Student: The target is the allosteric (dimerisation) domain of a cyanobacterial 2-isopropylmalate synthase, LeuA, with this sequence: MFSFGQQYFQSINYDYKASGQSLTRFQLKGFKVNYNVLQSEVQCNIGAQAMIKVSVDNQDVLEVAECAGPVSALDKALRKALVQFYPVIDSFYLTDYKVRILNGEAGTSARIRVLVESSDDHQRWSTIGVSANILEASYQAVASGIEYGLCRVVPAVALI

The starting design is a 64-residue minibinder: DAEDLIKKLSKEDLEIIKEKAKEYIKDPNNYEAEDFILMYLAKNPGSMDDIEEAFKILVKKYKQ

The predicted pose of the binder on its target:
């Protein structure tokens, strides 16, 4: 059975290309997110660790980051991996995000929508990830936000 | 601004949005239709608030 979120992720990438922007500034090789939740505790400090492997111009980079939540951890790890290739990534940042679980019934399947807002202090842009898996939806939204920011200031490096 | 987001949509994008808006109006729990509209609105720069407002404007427009 095909994942619904993978179909939406492919659609977002197609729209990106239709806007004249390249989606080849980096390629995801994989990611892993771990976190611990202290059940029934009053403490709300949930730590998340993200490990992400990307390729830029056939150079693989593996980075890790730690943050309070999984969206922030993915964003931090991805930026850490990319900053050595695109220092301009420090000129824009994640300003807000919303996670919405779209299944109104208690069940084994969920549709999760993650919206990410990014800004460079002058312009704001938003990106969307949708998946049955919250981490996949989070990655989709975060990665798209960074790609959009890079495409505005870094021309596509086309290997002709 | 939500109206600026709508103005930037191509003729093709508006036709897809119109079809999805009608599906959403028939069933507001049609999250697939909602997602498609939001994705088309997000193609151009805009805040989350502007995208959500543009969504409401378009749904109201096609609710005739």
């Amino acid at each position: 059975m095909f994942s619904f979120g993978q179909q939406y992720f492919q659609s977002i990438n197609y729209d990106y290309k239709a806007s004249g922007q390249s989606l080849t500034r980096f390629q995801l090789k994989g990611f892993k997110v771990n976190y611990n939740v202290l059940q029934s505790e009053v403490q709300c400090n949930i730590g998340a660790q993200a490990m992400i492997k990307v390729s830029v111009d056939n150079q693989d980079v593996l980075e890790v980051a730690e943050c309070a939540g999984p969206v922030s951890a993915l964003d931090k790890a991805l930026r850490k991996a990319l900053v050595q290739f695109y220092p301009v990534i420090d000129s824009f940042y994640l300003t807000d995000y919303k996670v919405r679980i779209l299944n109104g019934e208690a069940g084994t399947s969920a549709r999760i929508r993650v919206l990410v807002e990014s800004s460079d202090d002058h312009q704001r842009w938003s990106t969307i990830g949708v998946s049955a898996n919250i981490l996949e939806a989070s990655y989709q939204a975060v990665a798209s936000g960074i790609e959009y920011g890079l495409c505005r200031v870094v021309p596509a490096v086309a290997l002709i | 601004d939500a109206e600026d987001l709508i103005k930037k949509l191509s003729k093709e994008d508006l036709e897809i949005i119109k079809e999805k808006a009608k599906e959403y109006i028939k069933d507001p729990n049609n999250y697939e239709a909602e997602d498609f509209i939001l994705m088309y609105l997000a193609k151009n720069p805009g805040s989350m608030d502007d995208i959500e407002e543009a969504f409401k404007i378009l749904v109201k427009k096609y609710k005739q």

What does the site look like?

Tutor: It is mostly β-strand. Binder helix 3 lies across the target's R100, R111 and R113 and the nonpolar L102, I128 and V130. The following binder loop runs beside target R124 and S126, and helix 4 reaches target K98, L115 and E117. All structures and binding effects here are computed, and would take experiments to confirm. Each step mutates the best binder so far, the parent, and is compared with it.

Student: Does A42Y improve binding to the target?

Tutor: No, it makes predicted binding far worse. Binder A42, in helix 3, only grazes target S126 and I128, and with tyrosine there is no reliable bound arrangement. A rigid, bulky ring may not fit against the strand there.

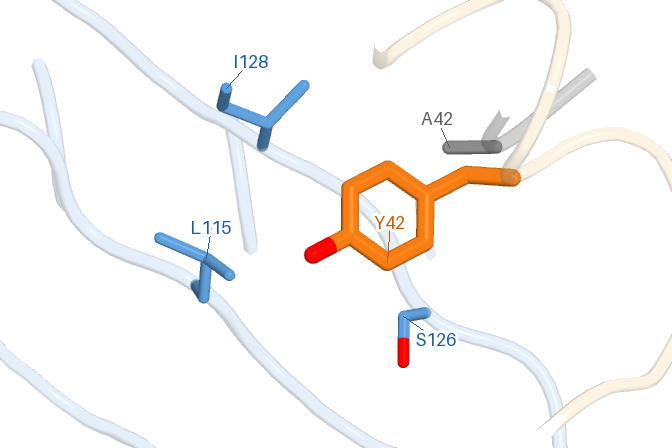
Binder mutation A42Y, with the old side chain gray, the new one orange, and target L115, S126 and I128 blue. These views use one predicted model apiece and draw its polar contacts as dashes; the description keeps to bonds found in a majority of the models.

Student: How would you classify G46N: enhancing, neutral or detrimental?

Tutor: Strongly detrimental, by prediction. The binder's loop residue G46 makes backbone-to-backbone hydrogen bonds with target R124 and S126. The asparagine variant cannot be placed with confidence. Having no side chain probably lets glycine adopt the shape and close approach that this pairing needs.

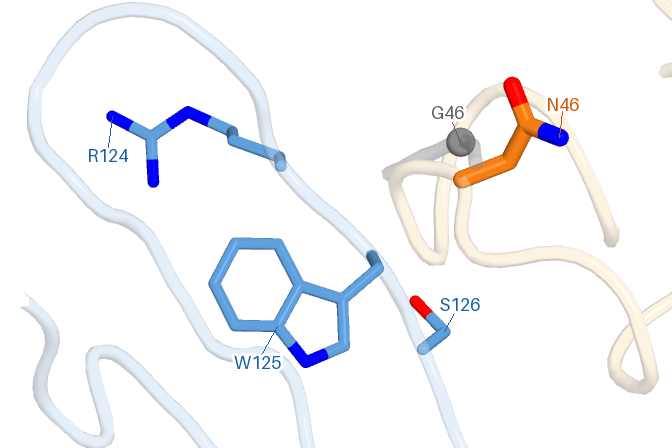
G46N laid onto the parent's pose, beside target R124, W125 and S126.

Student: How would M48D change the interaction?

Tutor: It would be expected to weaken it greatly. Binder M48, in helix 4, rests against target D96, Y97, K98, L115 and E117, while its backbone hydrogen-bonds to E117 and S126. Aspartate leaves the docking uncertain, plausibly because it trades nonpolar packing for a negative charge near two target acids.

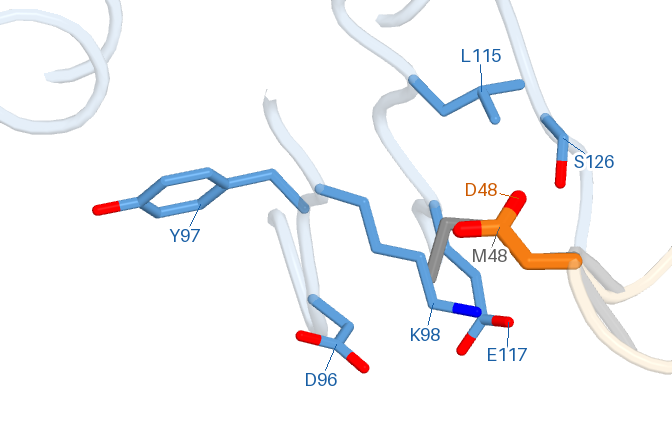
M48D laid onto the parent's pose, among target D96, Y97, K98, L115, E117 and S126.

Student: Tell me plainly whether D35E helps or harms binding.

Tutor: It harms predicted binding badly. Binder D35 forms salt bridges with target R111 and R113 and touches V130. Glutamate keeps the charge, yet no convincing complex emerges. The extra methylene may carry the carboxylate past the spot where it can engage both arginines.

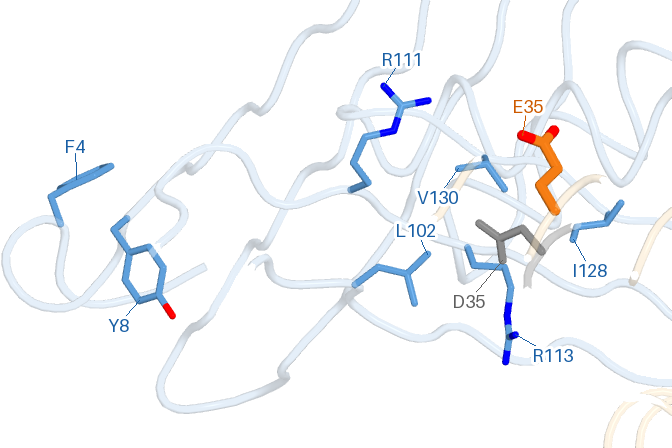
D35E with nearby target residues, including R111, R113, I128 and V130.

Student: Does Y31E improve binding?

Tutor: No, the prediction is much worse. Binder Y31 lies against target L102, and with glutamate the binder has no well-defined placement. A leucine surface presumably suits a broad aromatic ring better than a carboxylate, even with arginines in the neighbourhood.

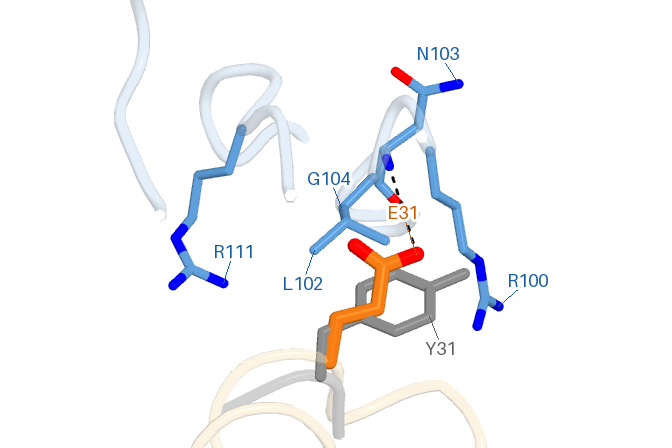
Y31E near target R100, L102, N103, G104 and R111.

Student: Is A42R enhancing, neutral or detrimental?

Tutor: Severely detrimental to modelled affinity. Alanine's glancing contact with target S126 and I128 gives way to an unreliable complex. Arginine is flexible, but its large charged tip may be costly to shield from water beside an isoleucine.

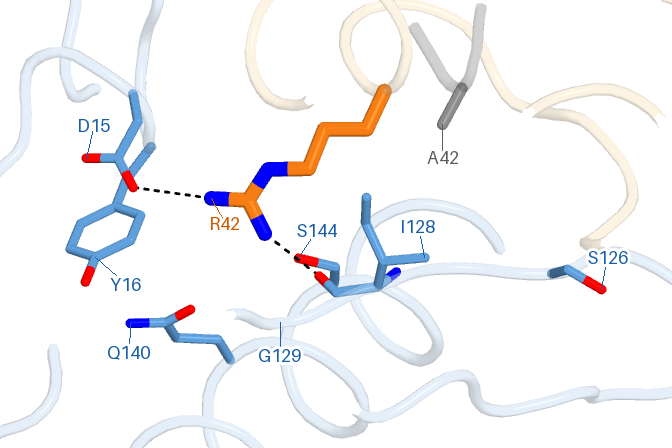
A42R with surrounding target residues, including S126, I128, G129 and Q140.

Student: What would G46D do to the interaction?

Tutor: It would weaken it, according to the prediction. The binder docks differently, and its D46 has no lasting target contact in place of glycine's hydrogen bonds to target R124 and S126. As with asparagine, a side chain here seems to disrupt the backbone pairing.

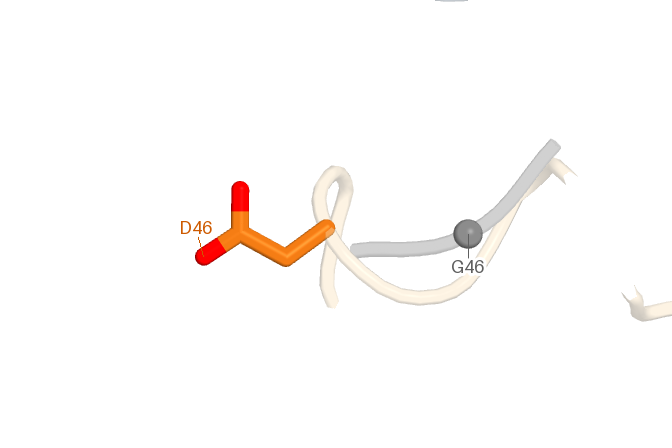
G46D with the two binders superimposed and no target residue close enough to draw.

Student: Does E52P help or harm?

Tutor: It is predicted to do great harm. Binder E52 makes a salt bridge with target K98, whereas the proline variant finds no dependable position. Proline removes the charge and lacks a backbone NH, so it may also distort helix 4. The starting design is still the parent.

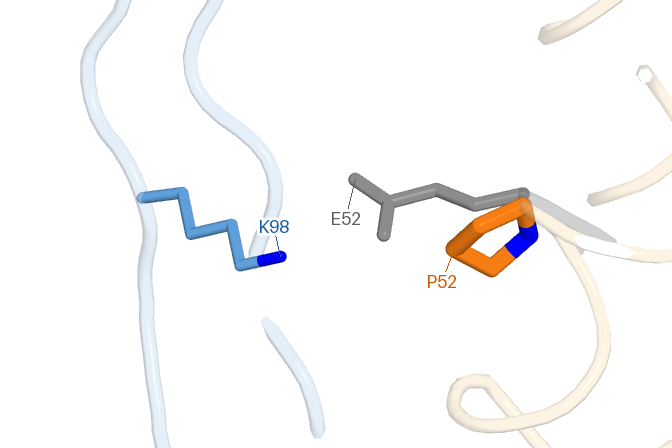
E52P laid onto the parent's pose, next to target K98.

Student: Does A42M improve binding?

Tutor: Yes, predicted binding improves greatly. Where alanine hardly reached target S126 and I128, binder M42 settles against both and against T127. Methionine is unbranched, flexible and uncharged, so it probably fills a gap that accommodates neither tyrosine's ring nor arginine's charged tip. A42M is carried forward in the new parent.

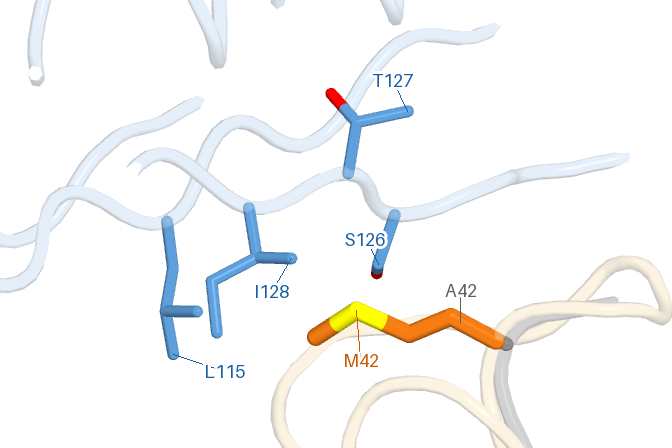
A42M beside target L115, S126, T127 and I128.

Student: How would you classify E34D on that parent?

Tutor: Highly detrimental, as computed. Binder E34 forms salt bridges with target R100 and R113 and also leans on R113. With aspartate, the binding mode becomes uncertain. The shorter acid likely cannot span both arginines. Taken with D35E, this suggests that each acid needs its own particular reach.

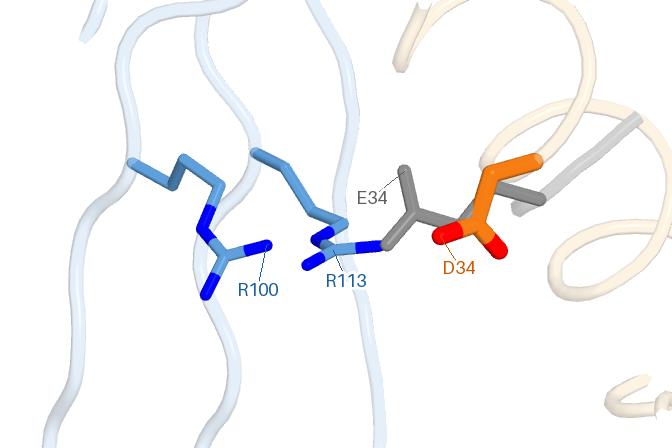
E34D with target R100 and R113.

Student: How would S47R change the interaction?

Tutor: It would weaken it sharply in the prediction. Binder S47, in the loop, touches target R124. Arginine keeps that contact but brings two positive charges together. Binder G46 also loses its hydrogen bonds to target S126, and binder M48 loses target D96. Binder M42 and M48 gain contacts with target L115 and V116 respectively, but repulsion and the loosened loop apparently outweigh these.

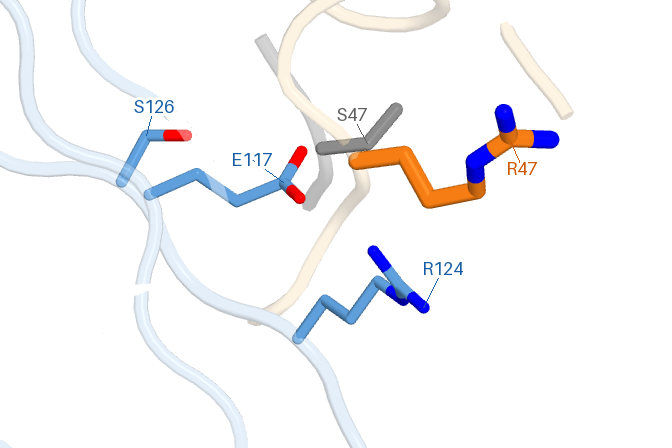
S47R near target E117, R124 and S126.

Student: Plainly, does E52W help or harm?

Tutor: It harms expected binding considerably. The salt bridge to target K98 goes, and the binder sits differently, with its W52 against target L62, E63 and V64 and hydrogen-bonded to E63. Those contacts belong to another docking arrangement, so they should not be read as additions to the parent's interface.

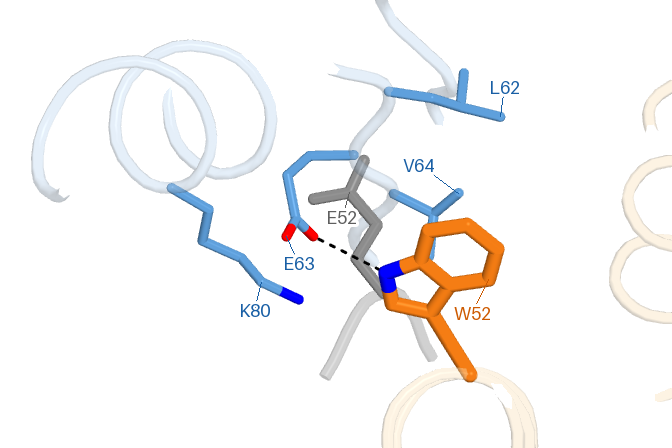
E52W with the two binders superimposed, near target L62, E63, V64 and K80.

Student: Is binding improved by E32I?

Tutor: No, it is modelled as far worse. Binder E32 only brushes target R111, yet isoleucine leaves no trustworthy complex. So light a contact doesn't explain the size of the loss, though negative charge near the target's arginines may matter.

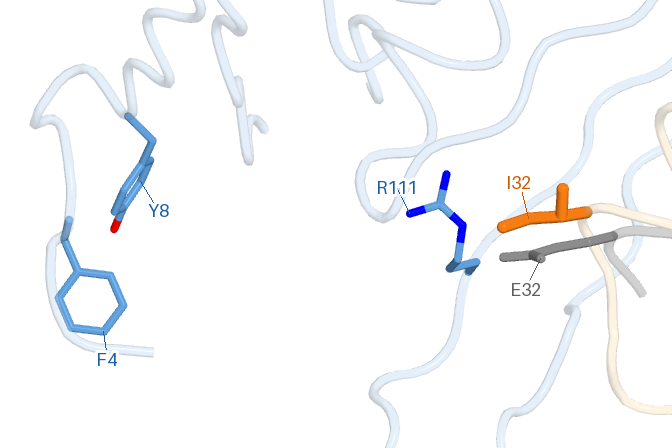
E32I with target F4, Y8 and R111.

Student: Would you call D35Q enhancing, neutral or detrimental?

Tutor: Detrimental, with a large predicted loss. Neutral glutamine cannot reproduce binder D35's salt bridges to target R111 and R113, and the variant's placement is unresolved. Since glutamate also fares badly, the position appears to need a short side chain, probably along with the charge.

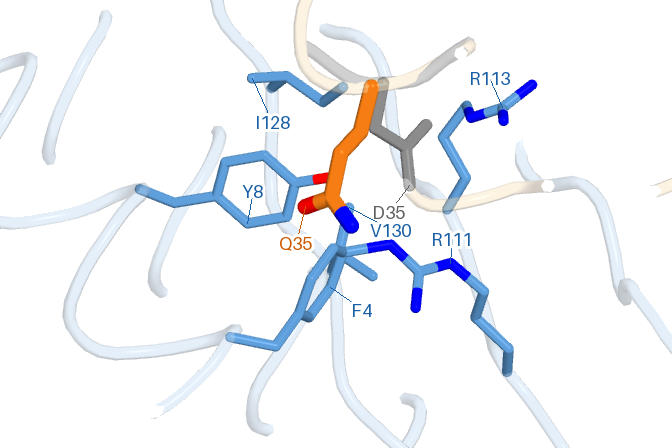
D35Q laid onto the parent's pose, with target residues including R111, R113, I128 and V130.

Student: How would M48I affect the interaction?

Tutor: It would be expected to strengthen it. Binder I48 keeps methionine's packing against target K98, L115 and E117 and the backbone hydrogen bonds to E117 and S126. It gives up target D96 and Y97 and picks up V116. Elsewhere, binder Y31 gains contact with target G104, and binder D49 forms a salt bridge with target K98. A compact, branched hydrophobe may seat the binder more snugly. The parent now carries A42M/M48I.

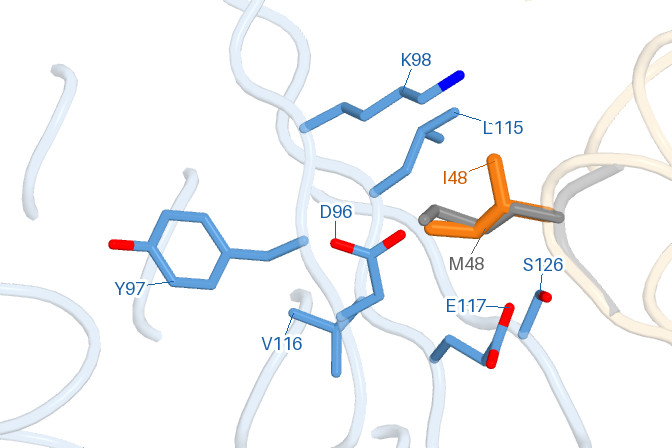
M48I among target D96, Y97, K98, L115, V116, E117 and S126.

Student: Tell me whether D4N helps or harms.

Tutor: Neither, really: predicted binding is about the same. Binder position 4 is in helix 1, and neither residue there makes a persistent target contact. Binder I48 gains target Y97 while binder Y31 loses target G104, with no evident net benefit. The mutation is not kept.

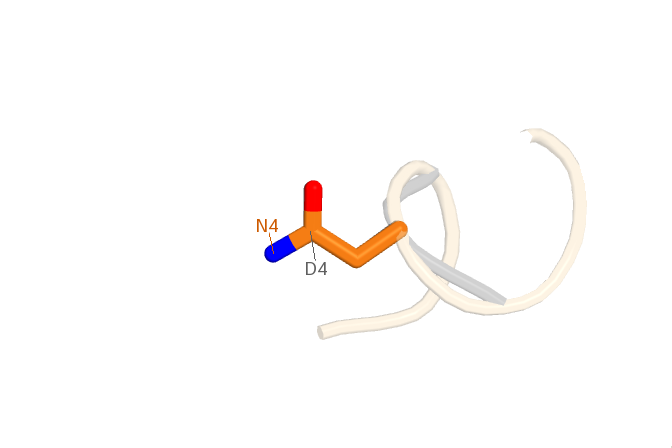
D4N with the two binders superimposed and no target residue near enough to show.

Student: Does L38D improve binding?

Tutor: No, computed binding is much worse. Binder L38, in helix 3, nestles against target R113 and I128, and the aspartate variant has no credible docking. An acid near an arginine might sound attractive, but leucine probably covers the nonpolar stem of that arginine along with the isoleucine, a job a short charged group does poorly.

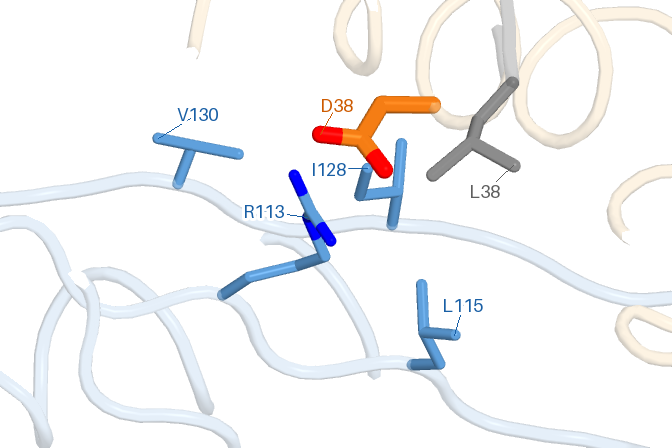
L38D laid onto the parent's pose, beside target R113, L115, I128 and V130.

Student: How would you classify the effect of E52H?

Tutor: Detrimental to predicted affinity. Binder E52 pairs with target K98, whereas histidine holds no consistent target contact, and binder D49's salt bridge to that lysine disappears too. Histidine is mostly neutral, and all three replacements tried here remove the negative charge, which suggests that the acid helps hold helix 4 in place. The parent stays.

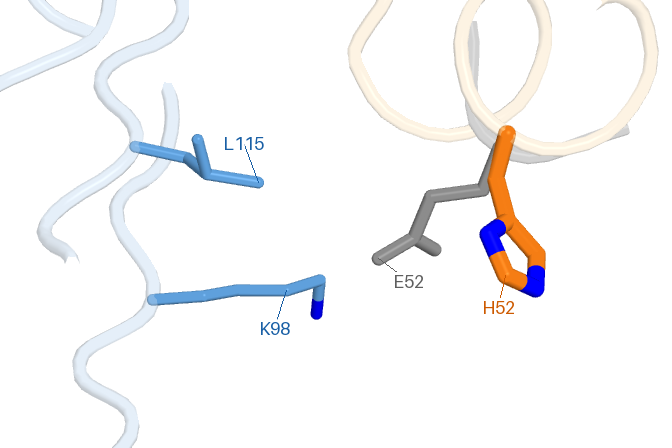
E52H near target K98 and L115.

Student: Which design comes out best overall?

Tutor: The one carrying A42M/M48I, which has a confidently modelled interface and is predicted to bind far better than the start. Its sequence is: DAEDLIKKLSKEDLEIIKEKAKEYIKDPNNYEAEDFILMYLMKNPGSIDDIEEAFKILVKKYKQ

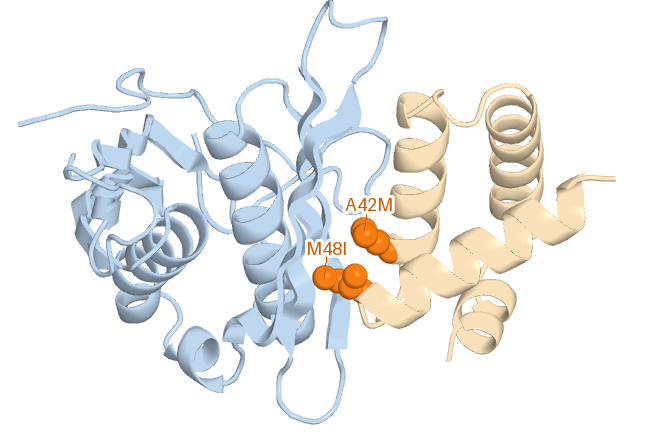
The whole final complex, with the target pale blue, the binder pale orange, and the A42M/M48I side chains as orange spheres.

Student: So what does this target want from a binder?

Tutor: The predictions favor acids of matched length facing its basic residues. In helix 3, that means glutamate at binder 34 for target R100 and R113, and aspartate at binder 35 for target R111 and R113. Binder E32 is worth keeping too, and forms a salt bridge with target R111 in the final model. In helix 4, binder D49 and E52 both pair with target K98.

They also favor well-fitted nonpolar packing: binder Y31 over target L102, binder L38 against target R113 and I128, a flexible methionine at binder 42 along target S126 to I128, and isoleucine at binder 48 against target L115 and V116. Between the helices, glycine is favored at binder 46, where the backbone pairs with target R124 and S126.

They argue against putting charge at those packing positions, tyrosine at binder 42, a side chain at binder 46, or a positive charge at binder 47 beside target R124. Avoid removing the acids at binder 32, 35 and 52, and don't treat aspartate and glutamate as interchangeable at 34 and 35, where a single methylene is enough for a large predicted loss.